Engineer: The target is a DUF3237 domain-containing protein from Nocardiaceae: MTAPNTPTLEPILRLGLTLGPAIEIGSVPEGDRVVATVLGGAAPGPDIEGTLAARSTVVSVTRPDGCTEFSSDLVLELATGGYLSLDYRGVQFGPAEVIDALNDPGREVDPATYYFRGTLRVSTAVPKFTYLNRALVVTSGSRSAEAVVLDAFLVT

The starting design is a 68-residue minibinder: SDEEVDALKAALLKRFAGDPEATHTFFKLAGRVLKGRQTGDKEKYDEALKRLIDWAAEEIKRQEEERQ

Predicted complex (target, then binder):
């Protein structure tokens, strides 16, 4: 039997976000909805370095099975000029007590104790990075009530 | 000044960029400085800035000791 053509991952970007207070919308048809403003953020580089430019929010919806889906439309202004448009979608799942701790501002939670993965659709006109318009990018990372750090990997 | 604080935050971010846990803590603590600035709450701003600086100094010391 021939082994599968297993994709590999190449790190391309670390992105940190600072979140404002959670605004609990409540139970809506898709689940429990929460919105938080992205107050700021940055990517330190070395290859993709920049700061968040446009106003954005992180929207989360927690389904009855305890799975939370995140979405955010972000714009990164590159230090070298130009912009990356970043469409983030994430998935979070874990034991209820761990998830409760993630939302408690005073708590530290080990990222290994919960599932936090996603995708990042990159769109850009910056010539060095236009290859990302044709690529799949996945994320891992960590979060707390106040911050999100995403590690983005090109699927190769 | 705000310019000096912004320069410090940028330098710290680059210093910790290779360490996921330190990067996360940085954004938590630096985010509190940003919140204090945006709300105009001087007490929270000063407290957040001190916390960030103290944490960064200890974290740099810890990382240097681990390399030896």

Where do they meet?

Analyst: On target strands carrying Arg14, Thr18, Leu39, Ala42 and Val149, and loops carrying Pro44, Glu108 and Glu146. The binder's second helix supplies most of the contacts. Every structure and verdict here comes from prediction, with nothing measured in an experiment.

Engineer: What does Ala17Phe do, in the loop after the binder's first helix?

Analyst: It is computed to be unfavorable. Ala17 packs against the target's Pro44 and makes a backbone hydrogen bond to Arg14. With phenylalanine, the model cannot place the binder reliably. The ring may be too bulky here, and the starting design remains the running best.

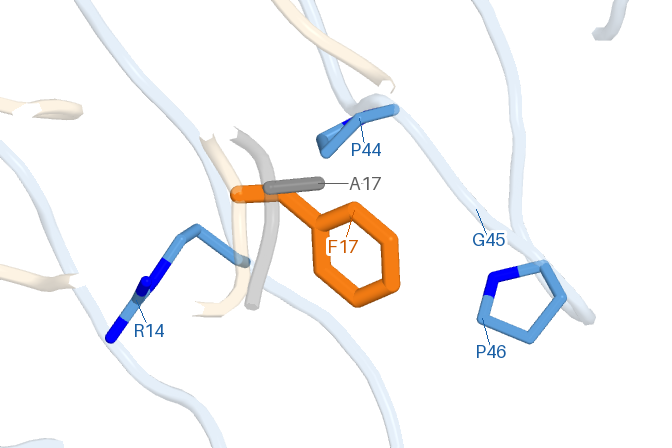
Ala17Phe near the target's Arg14 and Pro44, with the old side chain gray, the new one orange and target residues blue. Dashes in these pictures mark polar contacts in a single prediction; the text counts only contacts that most of the models share.

Engineer: And Lys28Phe with Lys35His, both in the second helix?

Analyst: This variant is less likely to bind, by the model. Lys28 pairs with the target's Glu108, while Lys35 pairs with Glu146, lies against Leu39 and hydrogen-bonds to the Leu19 backbone. No dependable pose emerges without them. Losing two salt bridges could explain that, though the pair cannot apportion blame.

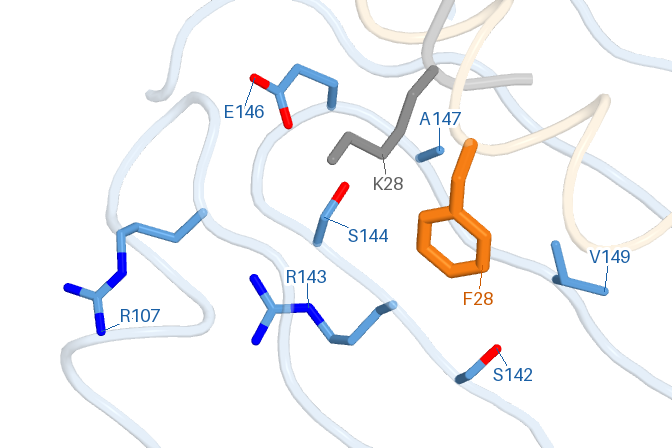
Lys28Phe near the target's Ser142, Arg143 and Ser144.

Engineer: What about Lys28Phe alone?

Analyst: It is computed to be strongly unfavorable. Again the binder's placement is uncertain. Phenylalanine cannot replace the salt bridge to the target's Glu108, which may help anchor the starting pose.

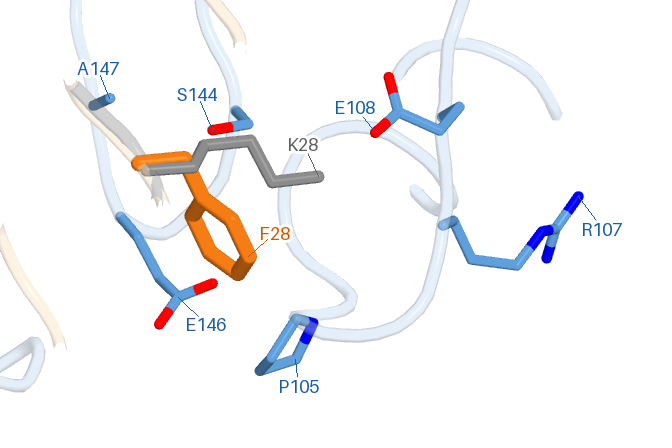
Lys28Phe laid onto the earlier design's pose, near the target's Glu108 and Ser144.

Engineer: How does Lys35His fare with Gly36Phe?

Analyst: The pair is computed to be favorable and becomes the running best. His35 keeps the hydrogen bond to the target's Leu19 backbone, trading the salt bridge and Leu39 contact for packing on Gly20 and Glu146. Gly36 has no lasting contact, whereas Phe36 reaches the target's Pro105, and aromatic rings sit well against proline. The pose also shifts, with the binder's Pro20 and Thr23 replacing Ala17 as hydrogen-bond partners of the target's Arg14. Neither substitution can take sole credit.

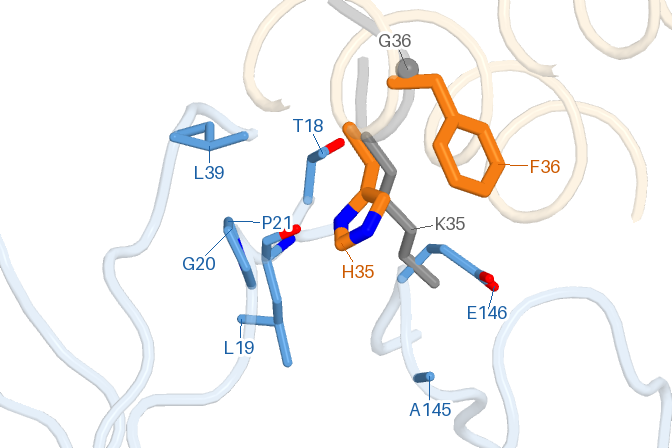
Lys35His and Gly36Phe, with the old binder laid onto the new pose, near the target's Leu19, Gly20 and Glu146.

Engineer: What happens with Phe27Met, midway along that helix?

Analyst: Binding becomes much less likely, by the model. Phe27 covers the target's Arg14, Gly16, Ala42, Pro44 and Val149, and the methionine variant has no convincing placement. Glycine and alanine leave a shallow surface that a broad, rigid ring probably fills better than a flexible chain.

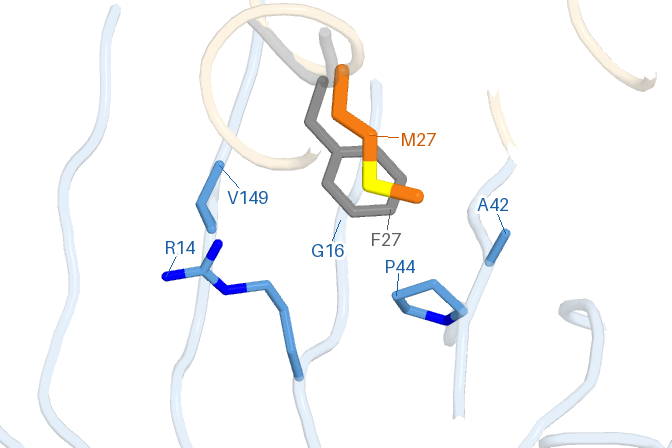
Phe27Met laid onto the earlier design's pose, near the target's Gly16, Ala42 and Val149.

Engineer: And Leu13Ile in the first helix, with Arg51Glu in the third?

Analyst: Together they are computed to be highly unfavorable, leaving the pose unresolved. Leu13 rests on the target's Pro44, and Arg51 forms a salt bridge with Glu108. Reversing that charge plausibly turns attraction into repulsion, but isoleucine's different branching could also contribute.

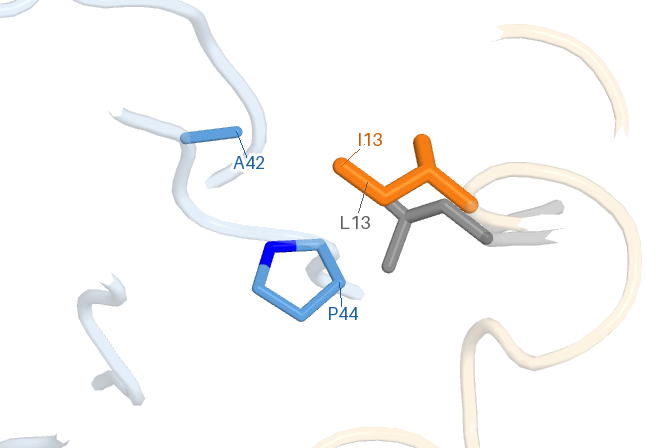
Leu13Ile beside the target's Ala42 and Pro44.

Engineer: What of Gln38Ala, late in the second helix?

Analyst: The model makes this variant more likely to bind, so it is the new running best. Both glutamine and alanine contact the target's Leu39, while the binder's Leu34 loses its contact there. A small, nonpolar, helix-favoring residue may suit a leucine neighbor better, but the contacts alone do not explain the gain.

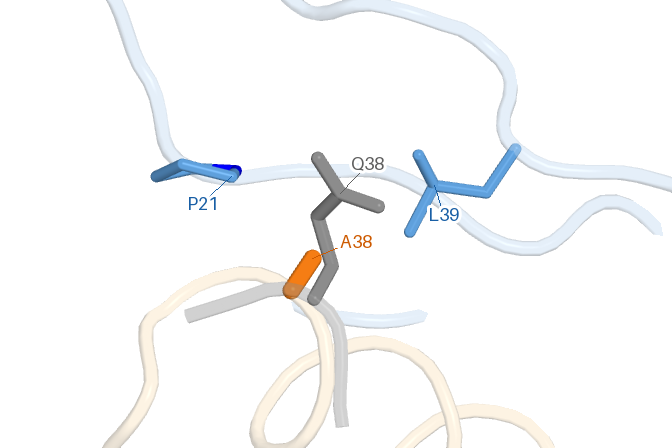
Gln38Ala near the target's Pro21 and Leu39.

Engineer: How about Arg32Lys with Phe36Leu?

Analyst: That combination is computed to be very unfavorable. Arg32 lies against the target's Gly106 and forms a salt bridge with Glu146, but Lys32 only grazes them. Leu36 fails to hold Pro105, and the binder's Leu34 displaces Ala38 as a contact of the target's Leu39. Both substitutions preserve general chemistry, yet both seem to lack the necessary reach or shape.

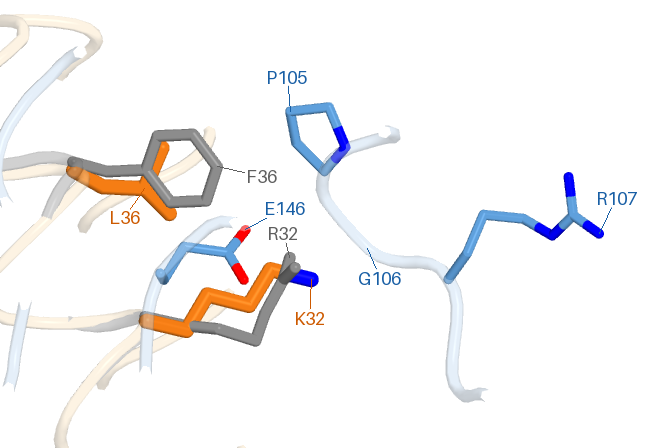
Arg32Lys and Phe36Leu near the target's Pro105, Gly106 and Glu146.

Engineer: What does Lys28Phe do on the present running best?

Analyst: Here it is computed to be favorable, and it is carried forward. In this background Lys28 has no salt bridge to the target's Glu108, instead hydrogen-bonding to Ser142 and touching Arg143. Phe28 spreads across Ser142, Arg143, Ser144, Ala147 and Val149. The likely lesson is that the shifted pose changes the trade: the ring gains broad packing with no charge pair to sacrifice.

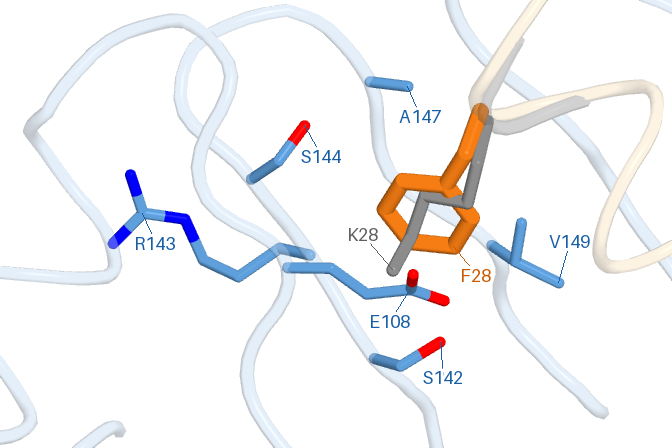
Lys28Phe near the target's Ser142, Arg143, Ala147 and Val149.

Engineer: Then Phe28Glu with Phe36Leu?

Analyst: This variant is far less likely to bind, by the model. Glu28 gives up the ring's packing and puts a negative charge near the target's Glu108. Leu36 again loses Pro105, although the binder's Leu13 gains contact with Pro44. Repulsion and lost packing are both plausible causes.

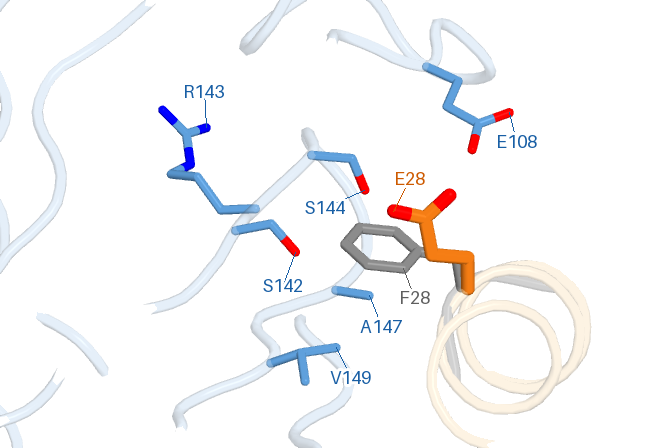
Phe28Glu near the target's Glu108, Ser142 and Val149.

Engineer: And Lys9Leu in the first helix, with Asp19His in the following loop?

Analyst: They are computed to be favorable, and both join the running best. Neither position touches the target consistently, before or after. Elsewhere, the binder's Thr23 gains the target's Pro44 and Phe27 loses Arg14. An indirect effect on the binder's fold or charge is possible, but the contacts leave the result unexplained.

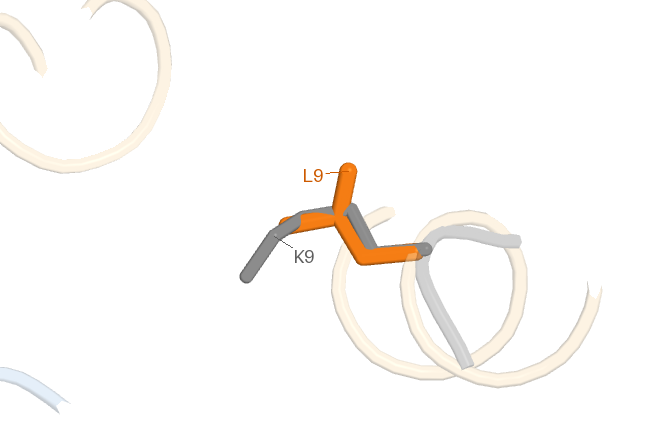
Lys9Leu, with no target residue close enough to be drawn.

Engineer: What about Gly31Ser with Phe36Asn, in the second helix?

Analyst: The pair is computed to be roughly neutral, so the running best stays. Gly31 just brushes the target's Thr18, Glu146 and Ala147. Ser31 packs against them and hydrogen-bonds to Thr18, while Asn36 loses Pro105. A gain may offset a loss, or both changes may matter little.

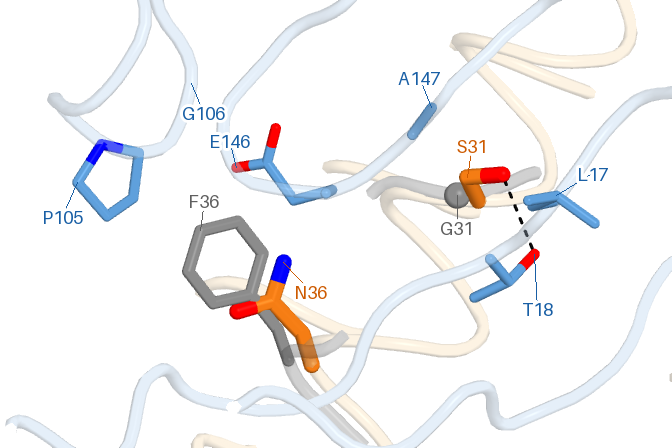
Gly31Ser and Phe36Asn near the target's Thr18, Pro105 and Ala147.

Engineer: And Gly31Asn by itself?

Analyst: By the model, it is much less likely to bind. Asn31 adds hydrogen bonds to the target's Thr18 and Leu17 backbone. However, the binder's Arg32 loses its salt bridge to Glu146, and Ala38 comes away from Leu39. The larger side chain may wedge the helix out of position.

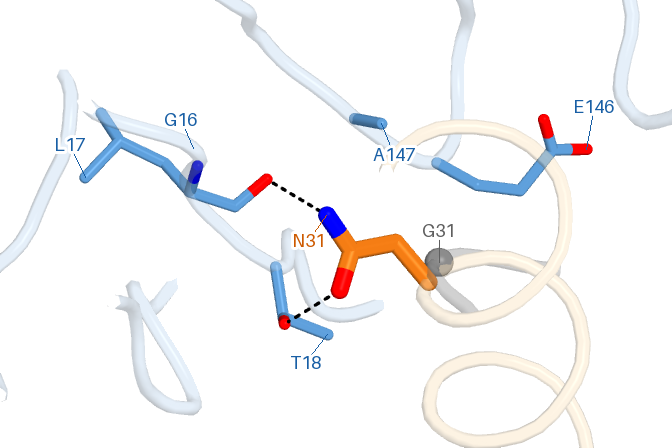
Gly31Asn near the target's Leu17, Thr18 and Ala147.

Engineer: How does Gly31Met compare with the running best?

Analyst: It is computed to be markedly unfavorable. Met31 contacts the target's Gly16, Leu17, Thr18 and Ala147, but the binder's Thr23 loses its hydrogen bond to Arg14. Since polar and nonpolar replacements both fare poorly while the serine variant holds level, size is probably the constraint.

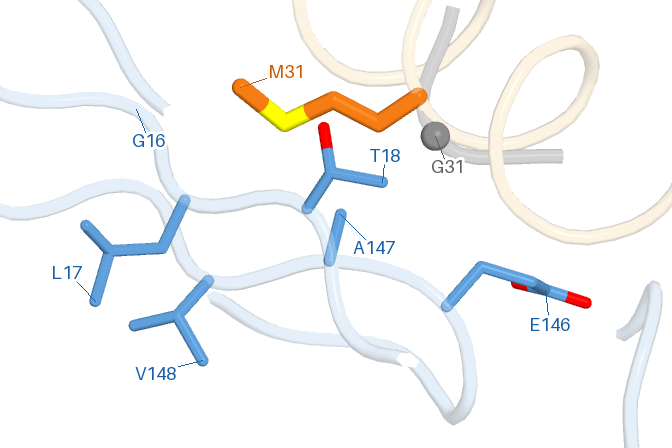
Gly31Met near the target's Gly16, Leu17, Thr18 and Ala147.

Engineer: What comes of Phe27Tyr with Arg32Lys?

Analyst: The variant is less likely to bind, by the model. Tyr27 hydrogen-bonds to the target's Ala42 backbone and touches Arg14, but stops packing on Ala42 and Pro44. Lys32 keeps the Glu146 salt bridge and touches Glu108, yet loses arginine's packing and backbone hydrogen bond at Gly106. Either trade could be responsible.

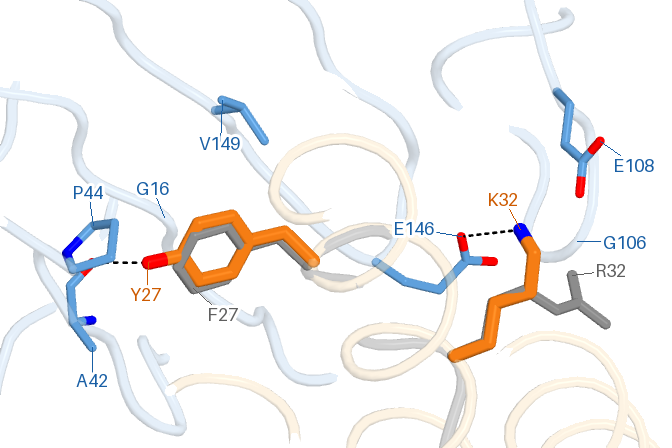
Phe27Tyr and Arg32Lys near the target's Ala42, Pro44, Gly106 and Glu146.

Engineer: And Leu13Val with Phe27Tyr?

Analyst: These are computed to be strongly unfavorable. Position 13 only skims the target with either residue. Tyr27 again bonds to the target's Ala42 backbone, now lying toward Leu17, Thr18 and Gly41 and away from Pro44 and Val149. The binder also loses Thr23's hydrogen bond, Arg32's salt bridge and Ala38's packing. Accommodating the hydroxyl may displace the helix, though valine's share is unknown.

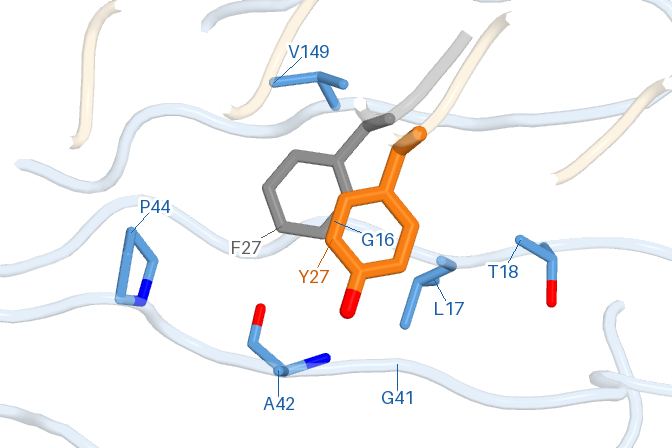
Phe27Tyr near the target's Gly16, Thr18, Ala42 and Val149.

Engineer: Which design comes out best overall?

Analyst: The one carrying Lys9Leu, Asp19His, Lys28Phe, Lys35His, Gly36Phe and Gln38Ala. By the model, it is far more likely to bind than the start, with a confidently predicted interface. Its sequence is: SDEEVDALLAALLKRFAGHPEATHTFFFLAGRVLHFRATGDKEKYDEALKRLIDWAAEEIKRQEEERQ

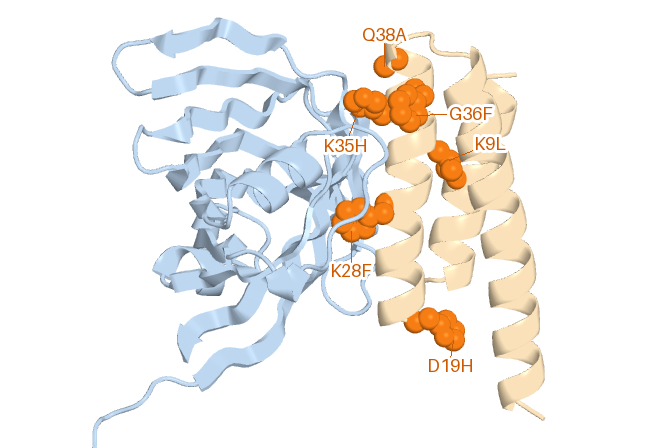
The final complex, with the target pale blue, the binder pale orange and side chains that differ from the start as orange spheres.

Engineer: So what does this target want from a binder?

Analyst: The predictions favor a helix lying close against its strands, with two central phenylalanines. The binder's Phe27 covers the target's Gly16, Ala42, Pro44 and Val149, while Phe28 covers Ser142 to Ser144 and Ala147, provided the pose suits it. Binder positions 31 and 38 do best small, with glycine or perhaps serine at 31 and alanine at 38.

Around that core, the favored design sets Arg32 and Arg51 against the target's Glu146 and Glu108. Its Pro20, Thr23, His24 and His35 supply hydrogen bonds to the target's Arg14, Ser142 and Leu19 backbone. Phe36 adds packing on Pro105, though its separate value is uncertain.

The predictions argue against bulk at binder position 31, a ring at 17 in the starting pose, and methionine at 27. With less certainty, since these come in pairs, they disfavor tyrosine at 27, lysine at 32, leucine at 36 and acidic residues facing the target's Glu108. New contacts appear to help only when the existing anchors survive or are replaced.